Client: The target is a YdhG-like domain-containing protein: MEPVKITYESIDDYITQAPLEIRKKLEAVRKVIHEAAPEAEEKISYQMPTFFLHGNLVHFAAFKKHIGFYPAPSGIEAFQEELAQYKGAKGSVQFPLDKPLPLDLISRIVKFRAAENREKAAAKAKK

The starting minibinder is: MSERERKRARVLARFRAVVEENPSLQELFDWLNDPDLSNEMWDELAERAEALMERHERRKAARLQ

Structure prediction before any mutation:
Amino acid sequence: MEPVKITYESIDDYITQAPLEIRKKLEAVRKVIHEAAPEAEEKISYQMPTFFLHGNLVHFAAFKKHIGFYPAPSGIEAFQEELAQYKGAKGSVQFPLDKPLPLDLISRIVKFRAAENREKAAAKAKK
Amino acid sequence: MSERERKRARVLARFRAVVEENPSLQELFDWLNDPDLSNEMWDELAERAEALMERHERRKAARLQ
């Protein structure tokens, strides 16, 4: 019959349903994003962990061999040199699960994106 | 045109119609529509899109009854 579709209500829910062996890495990504943008709200978008700060800030998700990180095209472009070692696309980058996560880089990307979102929100408020 | 290319075209065409009715899904569409997205990542994100499309179509069908 049809497979049961998994739906997630929160990042907690997502992580507790993930394979046991990757939960620490998922929590590390969640923690570094929260520390970089403490005002951001946690939510689920596209069945993926999402942080929101005046709009979608970043997303992340677990895949078979990597964590996908989605800091928008501007986040990818701004850190292009440091991200060159990873597989990626215009708005995404892959961090292999069999290697240490670049938590400092993730932190800096999130801070950049948070500043962008705050600036855009401030600009719209003056209108 | 390869079988993978045909599948991608069908999924994207169906998803575009859903995104037109639900603009909040535009970001996921843009990821799937990127030619540089790896096959592995495309396949994983497409599963999410298919689930969202099925949910959307069921809700739309329920409203028409």
């Amino acid at each position: 019959m049809e497979p049961v579709k998994i739906t997630y209500e929160s990042i907690d829910d997502y992580i507790t349903q993930a394979p046991l062996e990757i939960r620490k890495k998922l929590e590390a990504v969640r923690k570094v994003i929260h520390e970089a943008a403490p005002e951001a709200e946690e939510k689920i978008s596209y069945q993926m962990p999402t942080f929101f700060l005046h709009g979608n800030l970043v997303h992340f998700a677990a895949f078979k061999k990597h964590i996908g990180f989605y800091p928008a095209p501007s986040g990818i472009e701004a850190f292009q040199e440091e991200l060159a070692q990873y597989k990626g696309a215009k708005g995404s980058v892959q961090f292999p699960l069999d290697k240490p996560l670049p938590l400092d880089l993730i932190s800096r990307i999130v801070k950049f994106r948070a500043a962008e979102n705050r600036e855009k929100a401030a600009a719209k408020a003056k209108k | 045109m390869s079988e993978r290319e045909r599948k991608r075209a069908r999924v994207l065409a169906r998803f575009r119609a859903v995104v037109e009715e639900n603009p909040s899904l535009q970001e996921l569409f843009d990821w799937l529509n990127d030619p540089d997205l790896s096959n592995e990542m495309w396949d994983e994100l497409a599963e999410r899109a298919e689930a969202l499309m099925e949910r959307h179509e069921r809700r739309k069908a329920a409203r028409l009854q």

Consultant: All structures and binding outcomes here are computed predictions, not measurements.

Client: The first candidate changes binder Leu37 to Met and Ser38 to Lys. What happens?

Consultant: In the binder's loop, Leu37 grazes target Ala89 and Ser92, while Ser38 hydrogen-bonds to target Gln94. Predicted affinity is essentially unchanged, so the start remains the running best. Met37 rests against target Ala89, and Lys38 against target Lys87 and Gln94. Added packing may offset the lost bond.

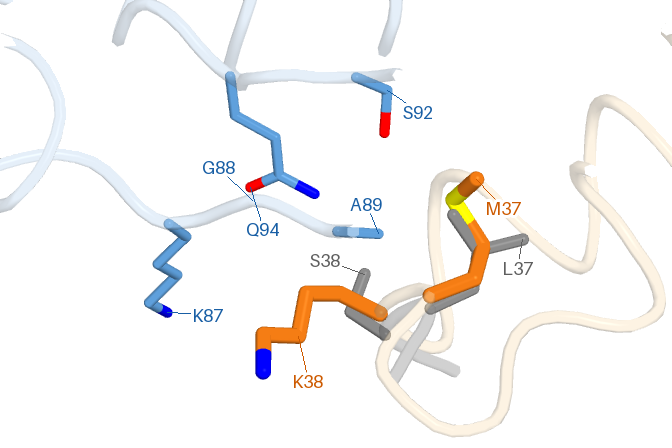
Leu37 to Met and Ser38 to Lys near target Lys87, Ala89 and Gln94, with old side chains gray, new ones orange and target residues blue. Here and below, any dashes link polar atoms that lie close in one sampled model; the text counts only contacts that most of the models share.

Client: What about Trp31 to Phe, Met41 to Glu and Leu45 to Ile?

Consultant: Trp31, in helix 2, touches target Tyr46, Met48, His59 and Tyr70. In helix 3, Met41 meets target Tyr70 and Gln94, and Leu45 meets target Phe63 and Tyr70. The modelled interface improves, making this the running best. Glu41 hydrogen-bonds to target His66, Tyr70 and Gln94, while Phe31 loses target Met48 and Ile45 only brushes Tyr70. The polar network plausibly outweighs the lost packing, though this candidate isolates no substitution.

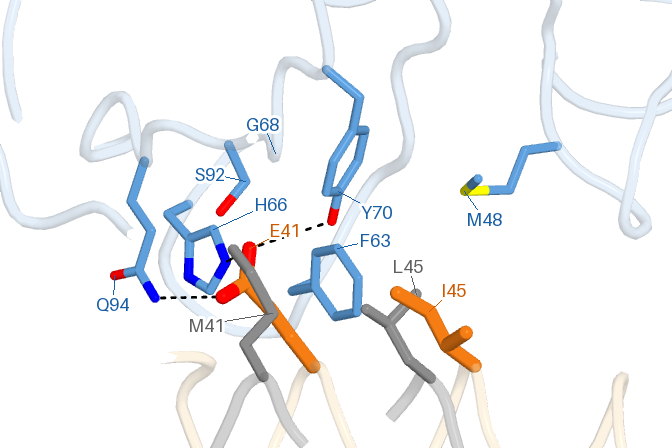
Met41 to Glu and Leu45 to Ile near target His66, Tyr70 and Gln94.

Client: And Leu37 to Ala?

Consultant: Leu37 has only light contact with target Ala89 and Ser92. Predicted affinity is much lower, and no reliable pose emerges. Those faint contacts don't explain it; leucine may support the binder's loop shape.

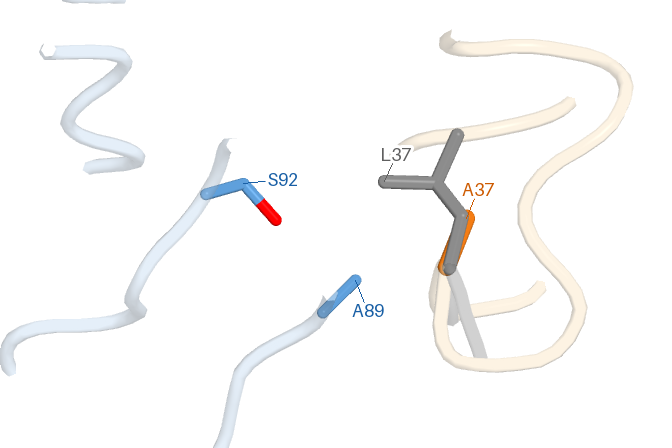
Leu37 to Ala, overlaid on the earlier pose, near target Ala89 and Ser92.

Client: How does Glu27 to Asp fare?

Consultant: From helix 2, Glu27 hydrogen-bonds to target Tyr46, Asn56 and His59. The modelled interface deteriorates. The binder shifts, and Asp27 reaches only Tyr46, packing there and bonding to its backbone. The charge is the same, so reach probably matters.

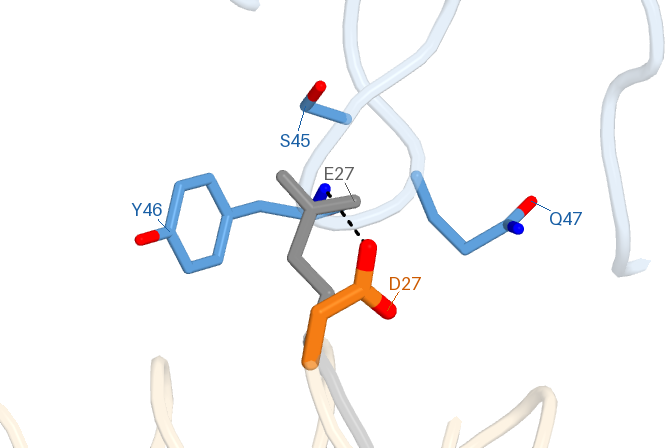
Glu27 to Asp near target Tyr46 and Gln47, with the old binder overlaid on the new pose.

Client: What does Glu41 to Leu do?

Consultant: Glu41 lies against target Phe63 and bonds to His66, Tyr70 and Gln94. The substitution is predicted to destabilize the complex greatly, leaving no dependable pose. Leucine cannot make those hydrogen bonds, and its branched shape may also fit poorly.

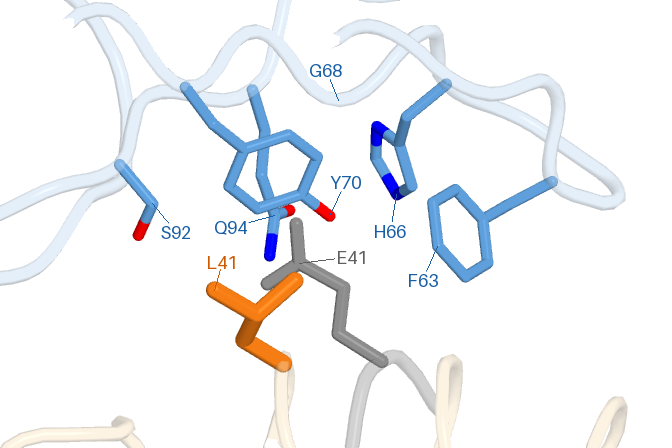
Leu replacing Glu41 among target Phe63, His66, Tyr70 and Gln94.

Client: And Glu40 to Phe?

Consultant: Glu40, in helix 3, touches target Phe63 and hydrogen-bonds to the backbone of target Lys64. Predicted affinity is far lower, with the binder's placement uncertain. A bulky ring apparently cannot stand in for that backbone bond.

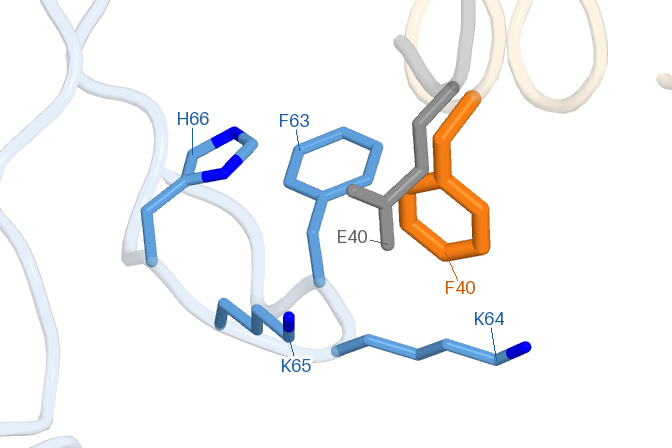
Glu40 to Phe, overlaid on the earlier pose, near target Phe63 and Lys64.

Client: What follows from Leu28 to Glu?

Consultant: Leu28, in helix 2, sits against target Tyr46. The modelled interface deteriorates sharply, and no clear pose remains. Burying a charge against the aromatic ring is probably costly.

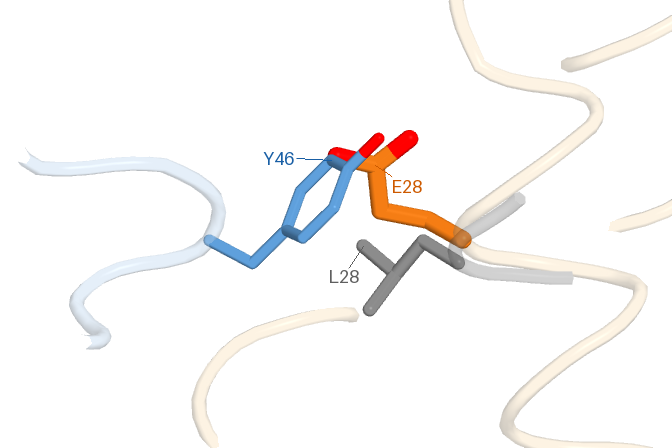
Leu28 to Glu, overlaid on the earlier pose, beside target Tyr46.

Client: How about Asp36 to Ile with Glu40 to Val?

Consultant: Loop residue Asp36 touches target Ala89, while Glu40 engages target Phe63 and Lys64. Predicted affinity is lower. In a shifted pose, Ile36 meets target Tyr70 and makes a backbone hydrogen bond with Ser92, but Val40 has no lasting partner. Binder Glu27 also loses its bonds to target Asn56 and His59. These polar losses may be responsible, through either substitution.

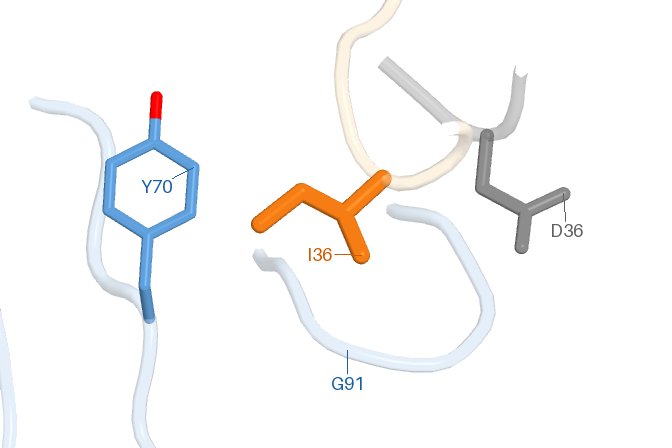
Asp36 to Ile near target Tyr70 and Gly91, with the old binder overlaid on the new pose.

Client: And Glu27 to Ala with Glu41 to Met?

Consultant: Glu27 bonds to target Tyr46, Asn56 and His59, and Glu41 to target His66, Tyr70 and Gln94. The pair is predicted to destabilize the complex severely. No trustworthy pose appears, plausibly because both networks go at once.

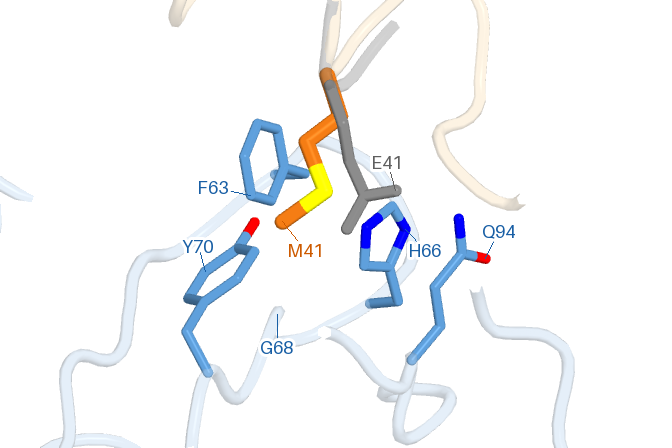
Glu41 to Met, overlaid on the earlier pose, near target His66, Tyr70 and Gln94.

Client: What does Glu44 to Asp do?

Consultant: Glu44, in helix 3, leans on target Phe63. Predicted affinity is higher, and Asp44 joins the running best. It still touches Phe63, while binder Arg48 gains hydrogen bonds to the backbones of target Tyr46 and Gln47 and contact with target Met48. The shorter side chain may let the helix settle more favorably.

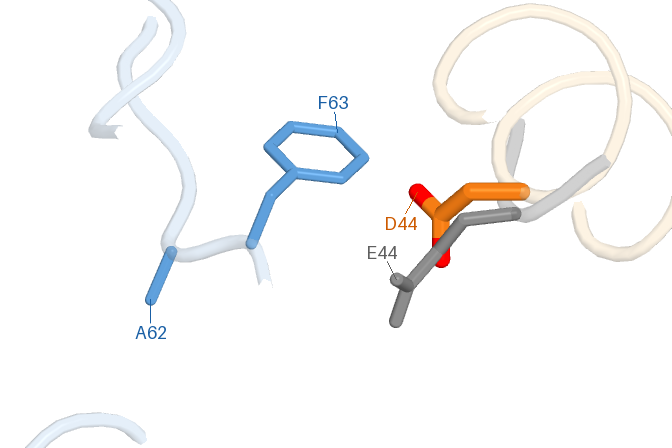
Glu44 to Asp beside target Ala62 and Phe63.

Client: What about Glu40 to Asp with Glu41 to Met?

Consultant: Both glutamates touch target Phe63; Glu40 bonds to target Lys64, and Glu41 to target His66, Tyr70 and Gln94. The modelled interface deteriorates greatly, without a credible pose. Shortening one acid and removing its neighbor may undo the anchoring of helix 3.

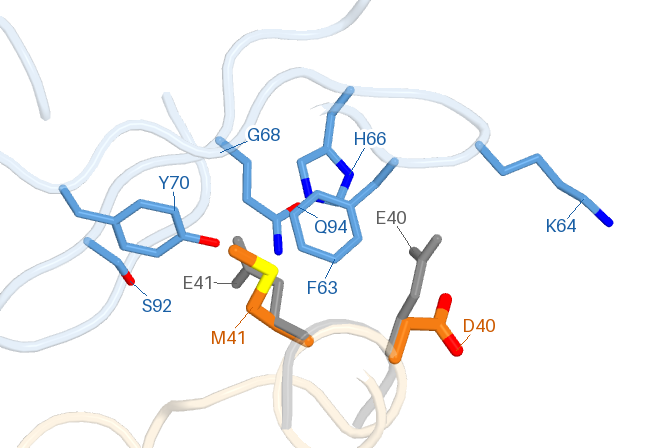
Glu40 to Asp and Glu41 to Met, overlaid on the earlier pose, near target Phe63, Lys64 and His66.

Client: And Leu37 to Lys?

Consultant: Leu37 skims target Ala89 and Ser92. Predicted affinity is far lower, and the binder cannot be placed reliably. Since methionine is tolerated in the first candidate while alanine and lysine are not, the loop may need a sizeable nonpolar residue here.

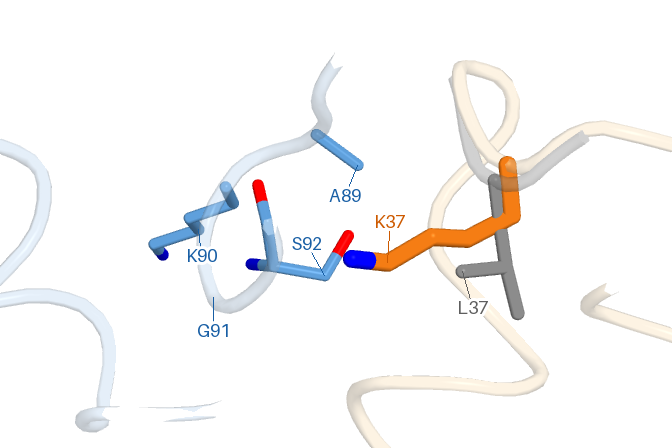
Leu37 to Lys, overlaid on the earlier pose, near target Ala89, Lys90 and Ser92.

Client: How do Glu27 to Pro and Arg48 to Leu fare?

Consultant: Glu27 bonds to target Tyr46, Asn56 and His59. Binder Arg48, in helix 3, lies along target Tyr46, Gln47 and Met48, bonding to the backbone of the first two. Together the substitutions are predicted to destabilize the complex. The binder docks differently, with Pro27 against target Tyr46 and Leu48 against target Gln47. Lost hydrogen bonds are a likely cause, and proline may also strain helix 2.

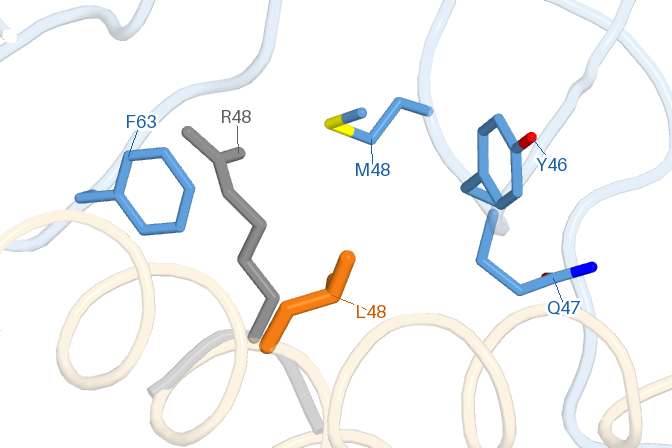
Arg48 to Leu near target Tyr46, Gln47 and Met48, with the old binder overlaid on the new pose.

Client: What happens with Ile45 to Leu?

Consultant: Ile45 scarcely reaches target Tyr70. The modelled interface improves, so the original leucine returns to the running best. It packs against target Met48, and binder Phe31 regains contact with target His59. Leucine branches farther from the backbone, which probably suits both the helix and this surface. The earlier triple substitution may thus have gained despite its isoleucine.

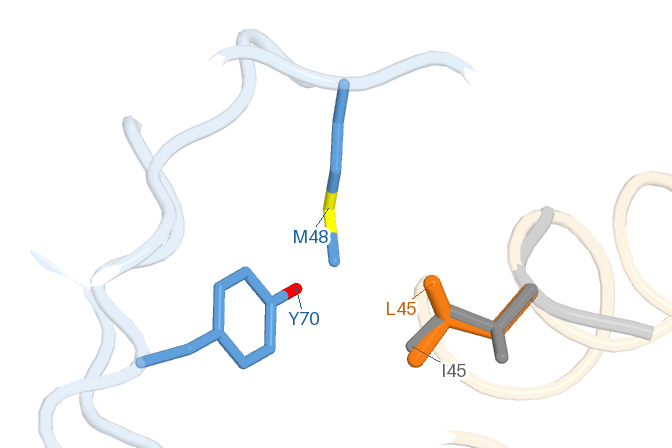
Ile45 to Leu near target Met48 and Tyr70.

Client: And Phe31 to Glu with Asp36 to Glu?

Consultant: Phe31 rests on target His59 and Tyr70, and Asp36 on target Ala89. Predicted affinity is much lower, with no well-defined pose. A charge between those rings is a plausible cause, although the loop substitution could contribute.

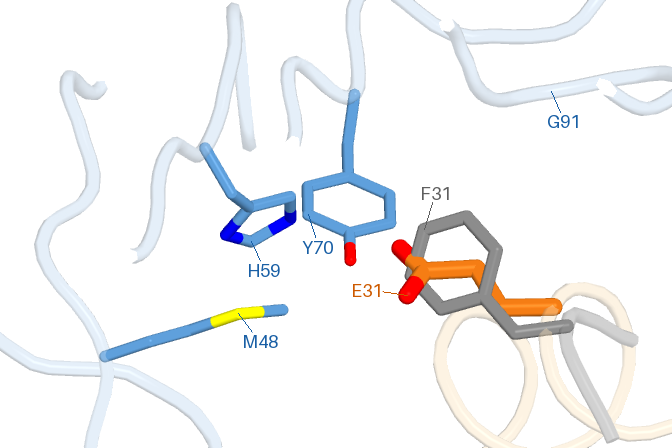
Phe31 to Glu, overlaid on the earlier pose, near target His59 and Tyr70.

Client: What about Asp34 to Met, Asp36 to Asn and Glu41 to Lys?

Consultant: Loop residue Asp34 bonds to the backbone of target Lys90, Asp36 touches target Ala89, and Glu41 bonds to target His66, Tyr70 and Gln94. The modelled interface deteriorates severely, leaving the pose unresolved. Removing three acids and adding a positive charge probably suits this lysine-rich surface poorly, but their effects cannot be separated.

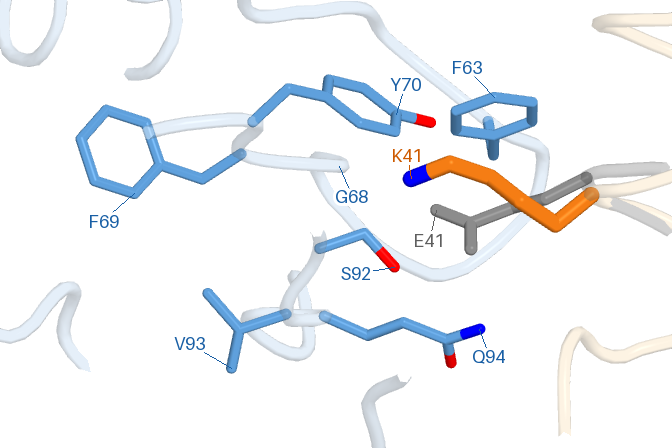
Glu41 to Lys, overlaid on the earlier pose, near target Phe63, Tyr70 and Gln94.

Client: What does Glu41 to Met do alone?

Consultant: Glu41 combines those same hydrogen bonds with packing against target Phe63. Predicted affinity is lower. Met41 touches target Phe63, Tyr70 and Gln94 without bonding, which supports a role for the polar network. Flexible methionine seems to fit better than leucine. The larger predicted losses when it accompanies Ala27 or Asp40 suggest those binder substitutions also hurt, though the backgrounds differ.

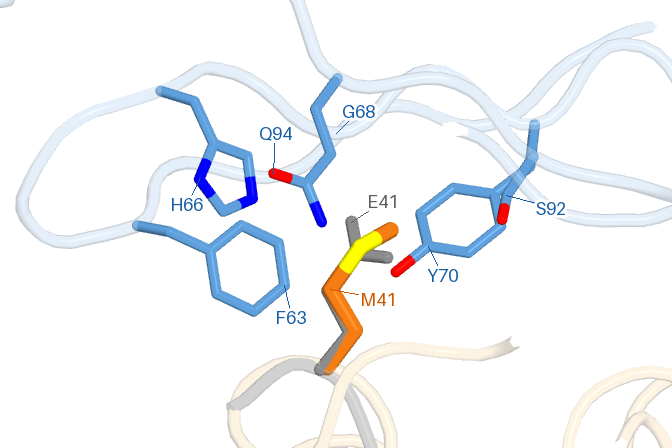
Glu41 to Met among target Phe63, His66, Tyr70 and Gln94.

Client: And Phe31 to Leu with Ala51 to Ile?

Consultant: Phe31 contacts target His59 and Tyr70, while Ala51, in helix 3, has no consistent partner. The pair is predicted to stabilize the complex and becomes the running best. Leu31 fits against target Tyr70 and Gly91, and Ile51 just brushes target Ile6. Binder Glu27 and Arg48 each lose a hydrogen bond to target Tyr46, so the contacts don't readily explain the gain, and neither substitution can take sole credit.

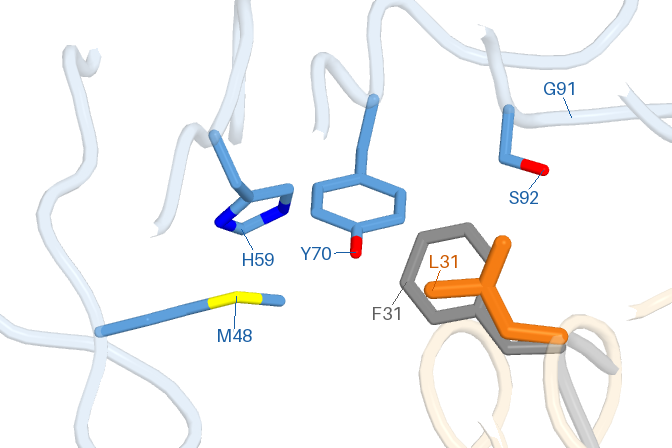
Phe31 to Leu near target His59, Tyr70 and Gly91.

Client: Which design is best overall?

Consultant: That candidate, whose predicted affinity is far higher than the start's. It carries Trp31 to Leu, Met41 to Glu, Glu44 to Asp and Ala51 to Ile: MSERERKRARVLARFRAVVEENPSLQELFDLLNDPDLSNEEWDDLAERAEILMERHERRKAARLQ

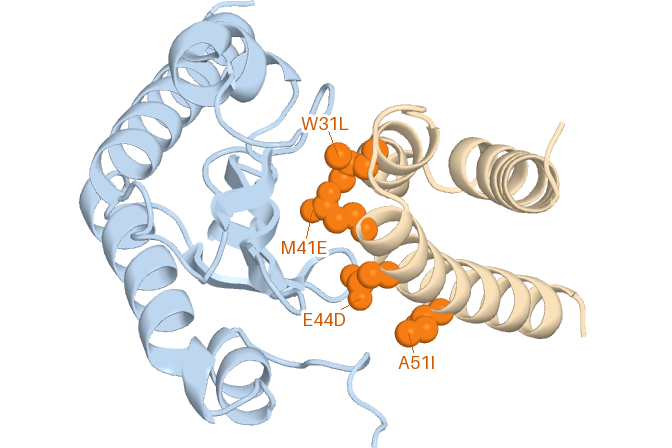
The final complex, with the target pale blue, the binder pale orange and side chains that differ from the start as orange spheres.

Client: So what does this target want from a binder?

Consultant: The predictions favor long acidic side chains as anchors: Glu41 for target His66, Tyr70 and Gln94, Glu27 for target Asn56 and His59, and Glu40 for the backbone of target Lys64. At binder position 44, beside target Phe63, they prefer the shorter aspartate.

Around these, they favor nonpolar packing: Leu28 on target Tyr46, a hydrophobic residue 31 on target Tyr70, and leucine over isoleucine at position 45, by target Met48. Binder Leu37 is worth keeping despite its faint contacts.

They disfavor shortening Glu27, making Glu40 or Glu41 hydrophobic, shrinking Leu37 to alanine, and placing charge at binder positions 28, 37 or, less certainly, 31.